Client: What is the target?

Consultant: It is a CENP-V/GFA domain-containing protein from Venturiales, possibly just one domain of the full protein.

Client: The target sequence is: MPESKTYTGGCHCGANKFSIPISPPLDSPEQNLMNCNCSICARNGYIFIFTSEDAFDWKSGGFSSMTEYKFKTGKFKHYFCPTCGTSVCVNAEGMGVGLNVRTIDDIDVGSLKITKTYDGKSI

The starting design, a 90-residue minibinder, is: GKHLSALRKQQYYPQYMFQFMHQQYDEMFEYYLKKHGLENASEEEREKAEEEFYRLLQEFFMKFFEENFTEENEEDEFFEEFKREFRKYI

Predicted starting complex, target first:
């Protein structure tokens, strides 16, 4: 019965905006935020929460309106807004979505606690 | 342990799959290719093999996760058991 909270977010220009439920809330001491040290994640500053495609309630745009960059044998798809360049999420083709929490409205990203770093390289 | 809501399960599944895709996918796909005699396959044959491998992965991972995941899991133990059983499946 963990509490949930619905957040809004999207790219900076607003072409791709969403609403999404997240449990527990992002600022809960029980929430586990993650980043990845691989080169694309490091360059884009991804801080991840994981979810499914179906969890997004797109208010404008969506996956088909963003530019898709395939990496890691094409099974990871980096999505970003072609207009403003905001890095929104990574989709693991049919298996899940890593949402960049930096795209979520009205949160203090600097106060969030990253509890795990995925090692995208052994180095 | 806290009660795991449907939303929380929906968040843990992609979290675990994303980690697998990132850290262990290549090892298992190469195993699959070797097991099926496809180490030297053409790019076209390799793509078809990967499509089938990915379908098997999605099917098996979902079932394995449903049957074996708890919040008390050690991730390393989860993935080692997953890999052991998945090798038998593919």
């Amino acid at each position: 019965m963990p509490e949930s909270k619905t957040y809004t977010g999207g790219c900076h220009c607003g072409a791709n905006k969403f609403s999404i439920p997240i449990s527990p809330p992002l600022d809960s001491p029980e929430q586990n935020l993650m980043n990845c040290n691989c080169s694309i994640c490091a360059r884009n500053g991804y801080i991840f929460i994981f979810t499914s495609e179906d969890a997004f309630d797109w208010k404008s745009g969506g996956f088909s309106s963003m530019t898709e960059y395939k990496f890691k044998t094409g099974k990871f798809k980096h999505y970003f807004c072609p207009t403003c360049g905001t890095s929104v999420c990574v989709n693991a083709e049919g298996m899940g979505v890593g949402l960049n929490v930096r795209t979520i409205d009205d949160i203090d990203v600097g106060s969030l606690k990253i509890t795990k770093t995925y090692d995208g390289k052994s180095i | 342990g806290k009660h795991l809501s449907a939303l929380r399960k929906q968040q843990y599944y992609p979290q675990y799959m994303f980690q697998f895709m990132h850290q262990q996918y290549d090892e298992m796909f190469e195993y699959y290719l070797k097991k099926h005699g496809l180490e030297n396959a053409s790019e076209e044959e390799r793509e078809k093999a990967e499509e089938e491998f990915y379908r098997l992965l999605q099917e098996f991972f979902m079932k394995f996760f449903e049957e074996n995941f708890t919040e008390e899991n050690e991730e390393d133990e989860f993935f080692e058991e997953f890999k052991r059983e998945f090798r038998k499946y593919i």

Where does it sit?

Consultant: Mainly its first helix lies across target strands bearing Met34, Phe50, Phe76, Met95 and Tyr118, bordered by loop residues such as Ser23, Lys75 and Glu93. All structures and effects here are computational predictions, judged at the interface rather than measured.

Client: The first round mutates the binder's helix 1 with Y12W. Tyr12 only grazes the target's Asn32. What happens?

Consultant: Predicted affinity is about the same, so the starting design remains the parent sequence. Tryptophan also just brushes Asn32, suggesting that a larger ring finds little to grip here.

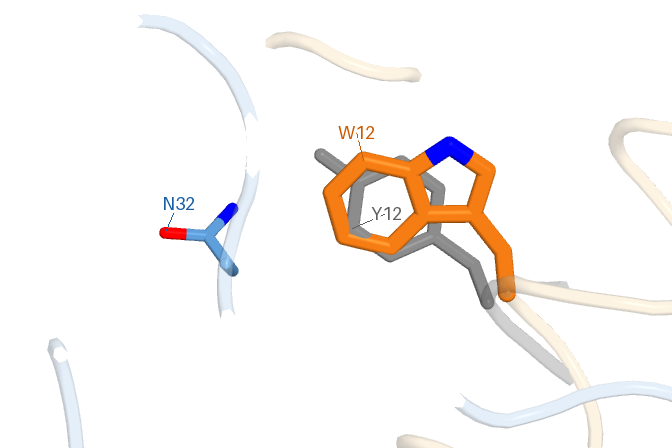
Y12W beside the target's Asn32, with the old side chain gray, the new one orange and target residues blue. Each close-up shows one of several predicted models, with close polar atoms joined by dashes; the description keeps to bonds found in a majority of the models.

Client: What about F18R? Phe18, in helix 1, nestles against the target's Phe50, Phe76, Val90 and Ala92.

Consultant: Predicted affinity is far lower, and the mutation is dropped. The variant cannot be placed reliably on the target, so its contacts are unknown. Presumably this hydrophobic patch suits an aromatic ring and offers a charged arginine no partner.

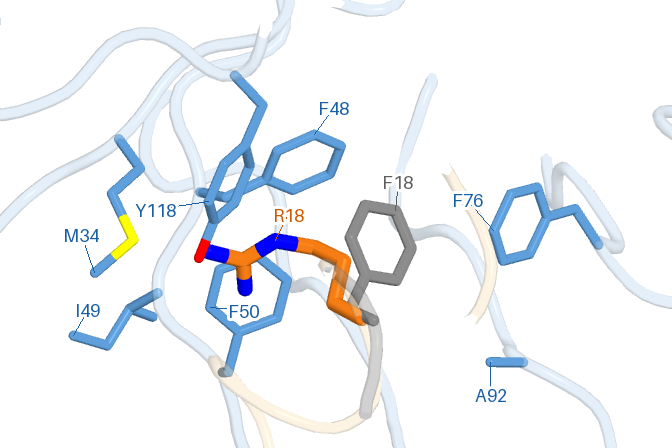
F18R laid onto the earlier design's pose, near the target's Phe50, Phe76 and Ala92.

Client: Y54T is in helix 2. Tyr54 touches the target's Lys75, Glu93 and Met95, and hydrogen-bonds to the backbone of Ala92 and Glu93.

Consultant: The predicted effect is neutral, and the parent sequence stays. Threonine makes no lasting target contact, but the binder's Met21 picks up the target's Met95, and its Tyr25 picks up Lys75. Those neighbors may compensate.

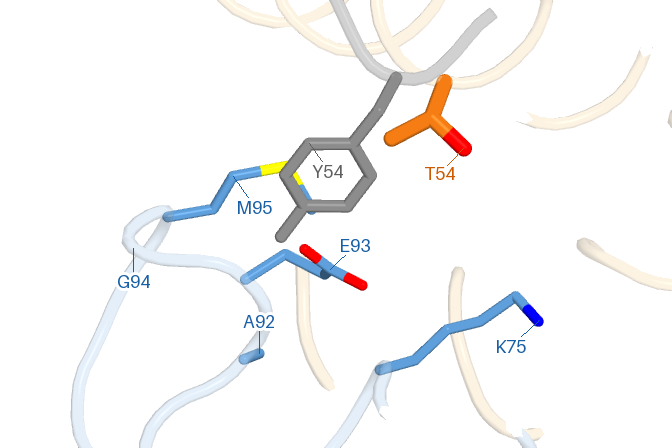
Y54T with the target's Lys75, Ala92, Glu93 and Met95.

Client: How does Q19W fare? Gln19, in helix 1, rests against the target's Tyr118.

Consultant: Predicted affinity increases, and this becomes the parent sequence. Tryptophan keeps the Tyr118 contact and adds the target's Lys116. Its broad indole ring probably covers more of the tyrosine and the lysine's hydrocarbon stem.

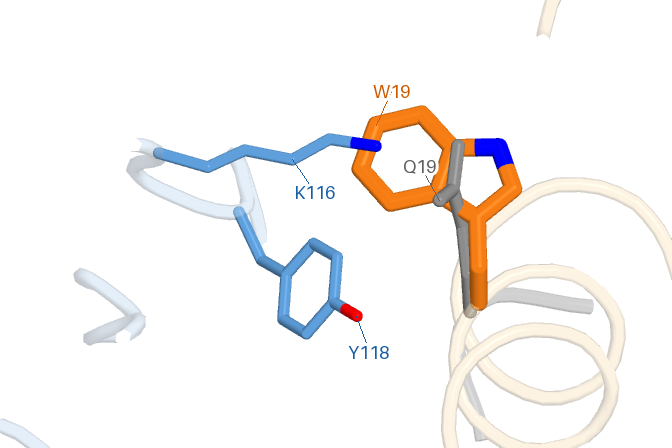
Q19W with the target's Lys116 and Tyr118.

Client: And H22A? In this parent sequence, helix 1's His22 leans on the target's Ile123.

Consultant: There is no appreciable change in predicted affinity, so histidine stays. Alanine only skims the target's Phe76 and Ile123, while the binder's Glu50 gains a salt bridge to the target's Lys75. The ring seems dispensable, though that gain could mask a loss.

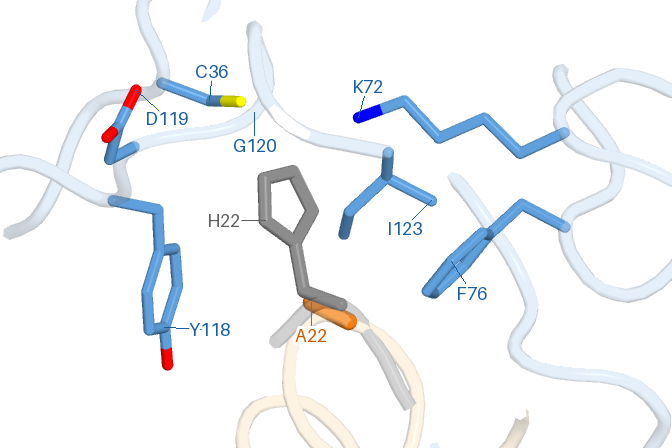
H22A near the target's Lys72, Phe76 and Ile123.

Client: M21L changes a helix 1 methionine that contacts the target's Lys75 and Phe76. What does that do?

Consultant: Predicted affinity holds level, and the mutation is not kept. Leucine retains Phe76 and trades Lys75 for the target's Met95. Either hydrophobic side chain apparently serves.

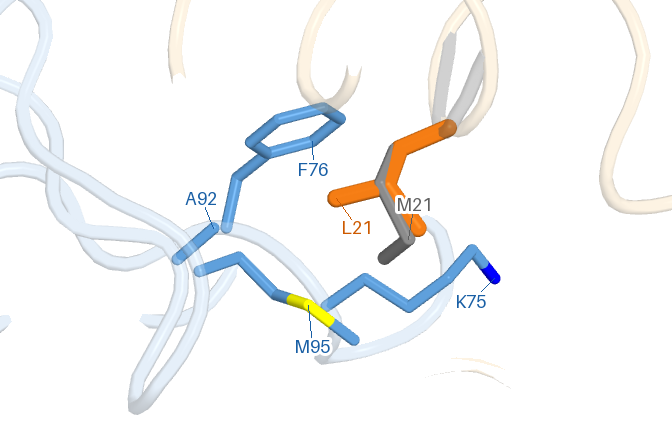
M21L among the target's Lys75, Phe76, Ala92 and Met95.

Client: What of W19D, where Trp19 lies against the target's Lys116 and Tyr118?

Consultant: The predicted effect is negative, so tryptophan remains. Aspartate forms a salt bridge with Lys116 and a hydrogen bond with Tyr118, which it still touches. Such polar bonds compete with water, and they probably cannot replace the surface a large ring buries.

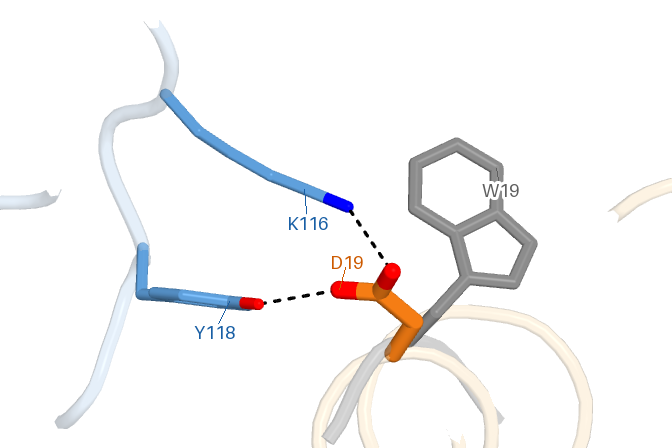
W19D with the target's Lys116 and Tyr118, the old binder laid onto the new pose.

Client: Next is Q11Y in helix 1. Gln11 hydrogen-bonds to the backbone of the target's Ser23 and touches both Ser23 and Phe50.

Consultant: Predicted affinity decreases, and the parent sequence is unchanged. Tyrosine instead bonds to the target's Gln31 and the backbone of Asn32, and the binder's Arg8 also loses Ser23. The longer ring may not fit where glutamine does, loosening the hold on that loop.

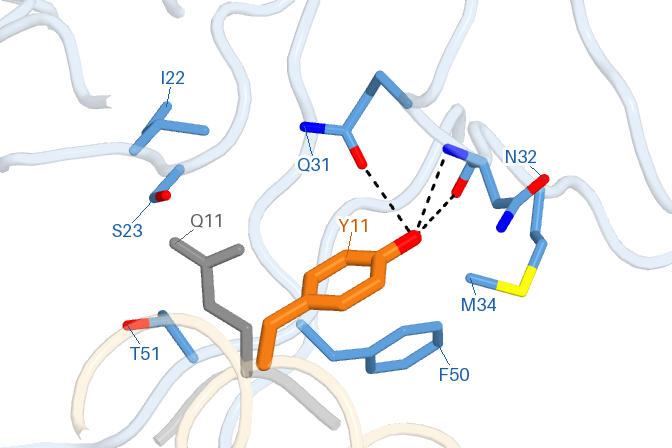
Q11Y with the target's Ser23, Gln31, Asn32 and Phe50.

Client: Leu7, early in helix 1, sits against the target's Pro21 and Ser23. What comes of L7F?

Consultant: Predicted affinity is essentially unchanged, and leucine is retained. Phenylalanine finds no stable contact, and the binder's Arg8 loses Ser23, but its Trp19 gains the target's Met34 and Phe50. Losses at one end of the helix may be offset further along.

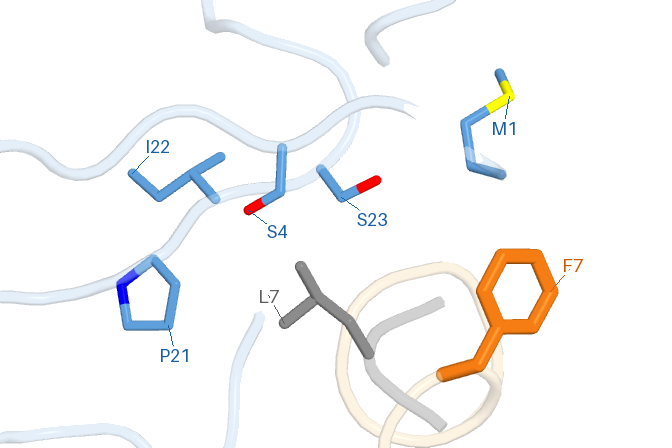
L7F near the target's Pro21, Ile22 and Ser23.

Client: E75D is in helix 3, where Glu75 forms a salt bridge with the target's Lys116. Does it matter?

Consultant: The predicted effect is negligible, so glutamate stays. Aspartate makes the same bridge, which suggests the flexible lysine can meet an acid of either length.

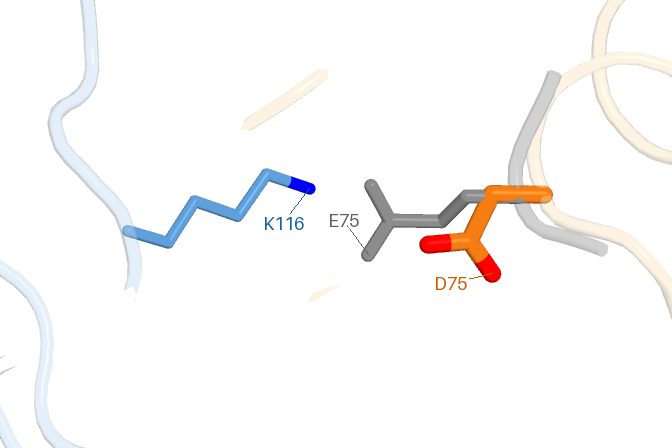
E75D with the target's Lys116.

Client: How about Y54Q? Tyr54 now contacts the target's Lys75 and Met95 and bonds to the backbone of Glu93.

Consultant: Predicted affinity is higher, so Y54Q joins Q19W in the parent sequence. Glutamine hydrogen-bonds to Glu93 and still touches Met95. Meanwhile, the binder's Trp19 gains the target's Met34, Cys36 and Phe48. Glutamine may keep a reach that threonine lacks while letting helix 1 settle differently, although threonine's round has no Trp19, so the comparison is imperfect.

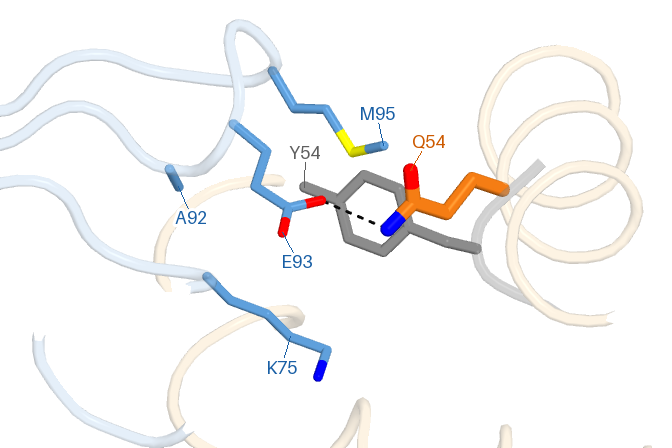
Y54Q with the target's Lys75, Glu93 and Met95.

Client: Then comes W19F. Trp19 now touches the target's Met34, Cys36, Phe48, Phe50 and Tyr118, and hydrogen-bonds to Tyr118.

Consultant: Predicted affinity is lower, and the mutation is set aside. Phenylalanine holds only Tyr118, and the binder's Glu75 loses its contacts with that tyrosine. Being aromatic seems insufficient, since this ring is smaller and cannot donate a hydrogen bond.

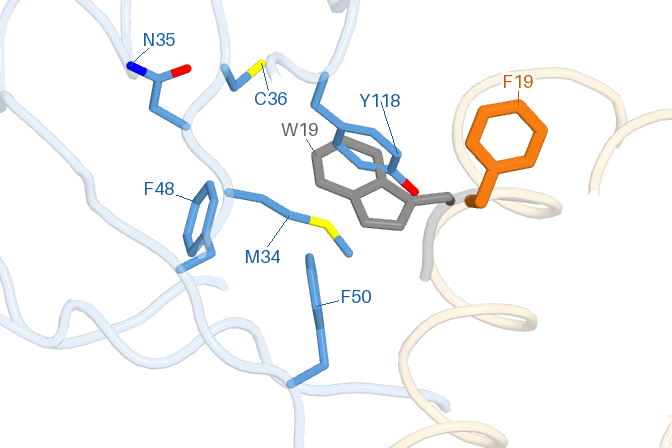
W19F with the target's Met34, Cys36, Phe48, Phe50 and Tyr118.

Client: And W19H, replacing that same tryptophan with the same contacts?

Consultant: Predicted affinity decreases sharply, so Trp19 stays. Histidine bonds to the target's Lys116 and touches Tyr118, but misses the hydrophobic residues, and the binder's Gln54 loses its bond to the target's Glu93. Taken together, the variants here suggest that a large nonpolar surface matters more than polar bonding.

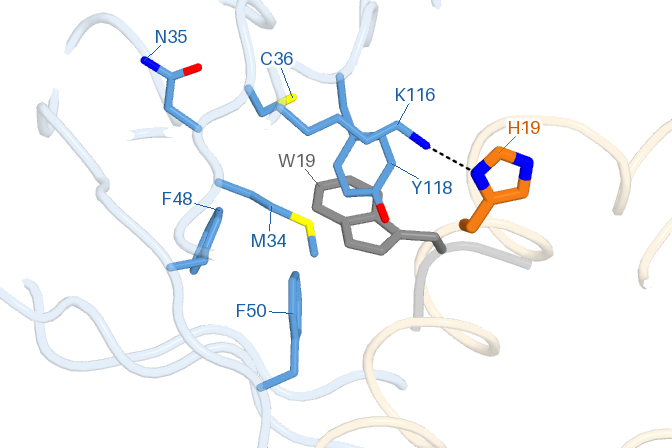
W19H with the target's Met34, Phe48, Phe50, Lys116 and Tyr118.

Client: What does P14A do? Pro14, within helix 1, currently contacts the target's Thr51.

Consultant: The predicted effect is positive, and the parent sequence takes it on. Alanine touches the target's Phe50 as well as Thr51. The binder's Gln10 regains the target's Ser52, and its Gln11 regains Phe50. Proline lacks the backbone NH that a helix uses for hydrogen bonding, so alanine may let this stretch lie more evenly.

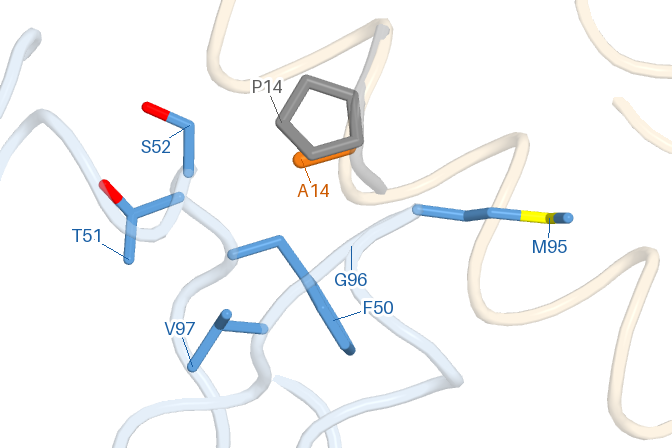
P14A with the target's Phe50, Thr51 and Ser52.

Client: Now Q11H. Gln11 touches the target's Ile22, Ser23 and Phe50, still bonding to the Ser23 backbone.

Consultant: Predicted affinity stays about level, and glutamine is kept. Histidine preserves the Ser23 bond and adds one to the Phe50 backbone, though the binder's Trp19 loses the target's Met34 and Phe48. Unlike tyrosine, histidine seems compact enough to do glutamine's job.

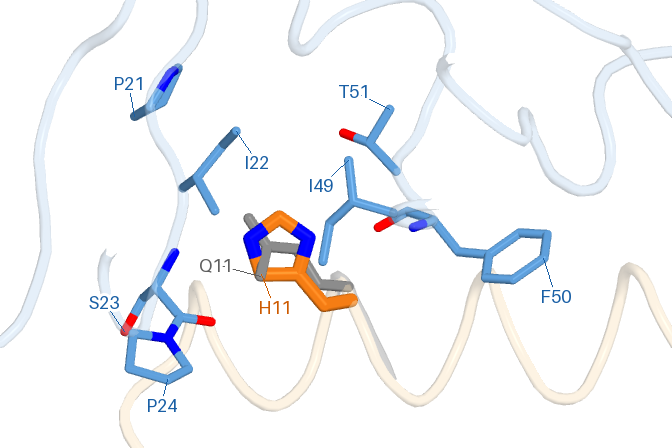
Q11H with the target's Ile22, Ser23 and Phe50.

Client: What about H22M? His22 now contacts the target's Lys72, Phe76 and Ile123, and its backbone bonds to Lys72.

Consultant: The predicted effect is neutral, leaving the parent sequence as it is. Methionine reproduces those contacts, and the backbone bond needs no particular side chain. As with alanine, this points to a permissive position.

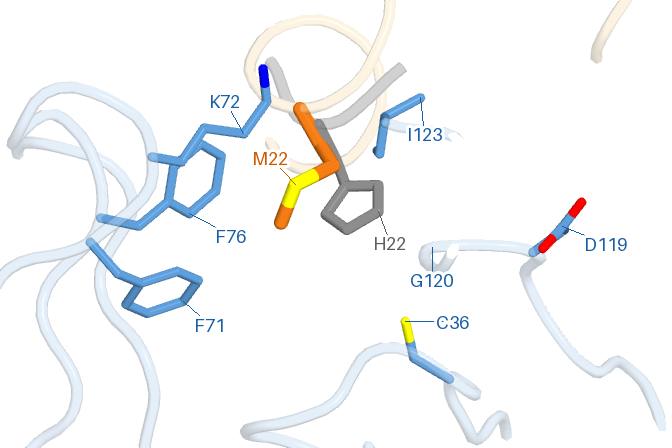
H22M with the target's Lys72, Phe76 and Ile123.

Client: Which design comes out best overall?

Consultant: The one carrying P14A/Q19W/Y54Q. Its predicted affinity is far higher than the starting design's, and its interface is modelled with confidence. Its sequence is: GKHLSALRKQQYYAQYMFWFMHQQYDEMFEYYLKKHGLENASEEEREKAEEEFQRLLQEFFMKFFEENFTEENEEDEFFEEFKREFRKYI

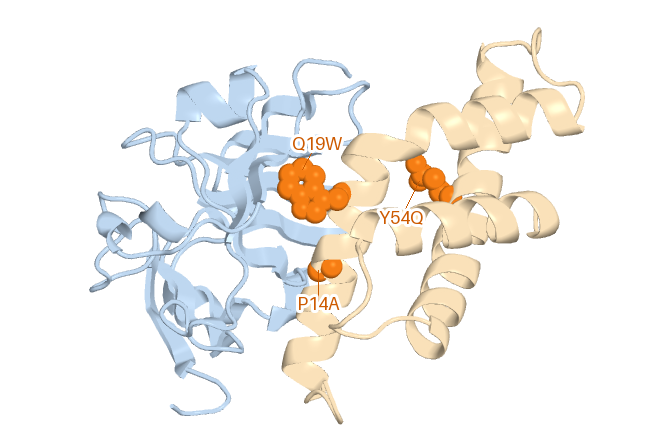
The final complex, with the target pale blue, the binder pale orange and the side chains that differ from the start as orange spheres.

Client: So what does this target want from a binder?

Consultant: The predictions favor a helix with large aromatic side chains at its center. The binder's Phe18 covers the target's Phe50, Phe76, Val90 and Ala92, while its Trp19 spans Met34, Cys36, Phe48, Phe50 and Tyr118. Beside them, the predictions prefer alanine to proline at binder position 14 and accept methionine or leucine at 21.

Around that core, they favor moderately sized polar residues: glutamine or histidine at binder position 11 for the target's Ser23 backbone, and glutamine at 54 for its Glu93 and Met95. Either acid at binder position 75 pairs with the target's Lys116, though nothing shows that this bridge is required. Binder positions 7, 12 and 22 tolerate the substitutions tried without a predicted gain.

They disfavor arginine at binder position 18, tyrosine at 11, and smaller replacements for tryptophan at 19, even those that add a salt bridge or hydrogen bond.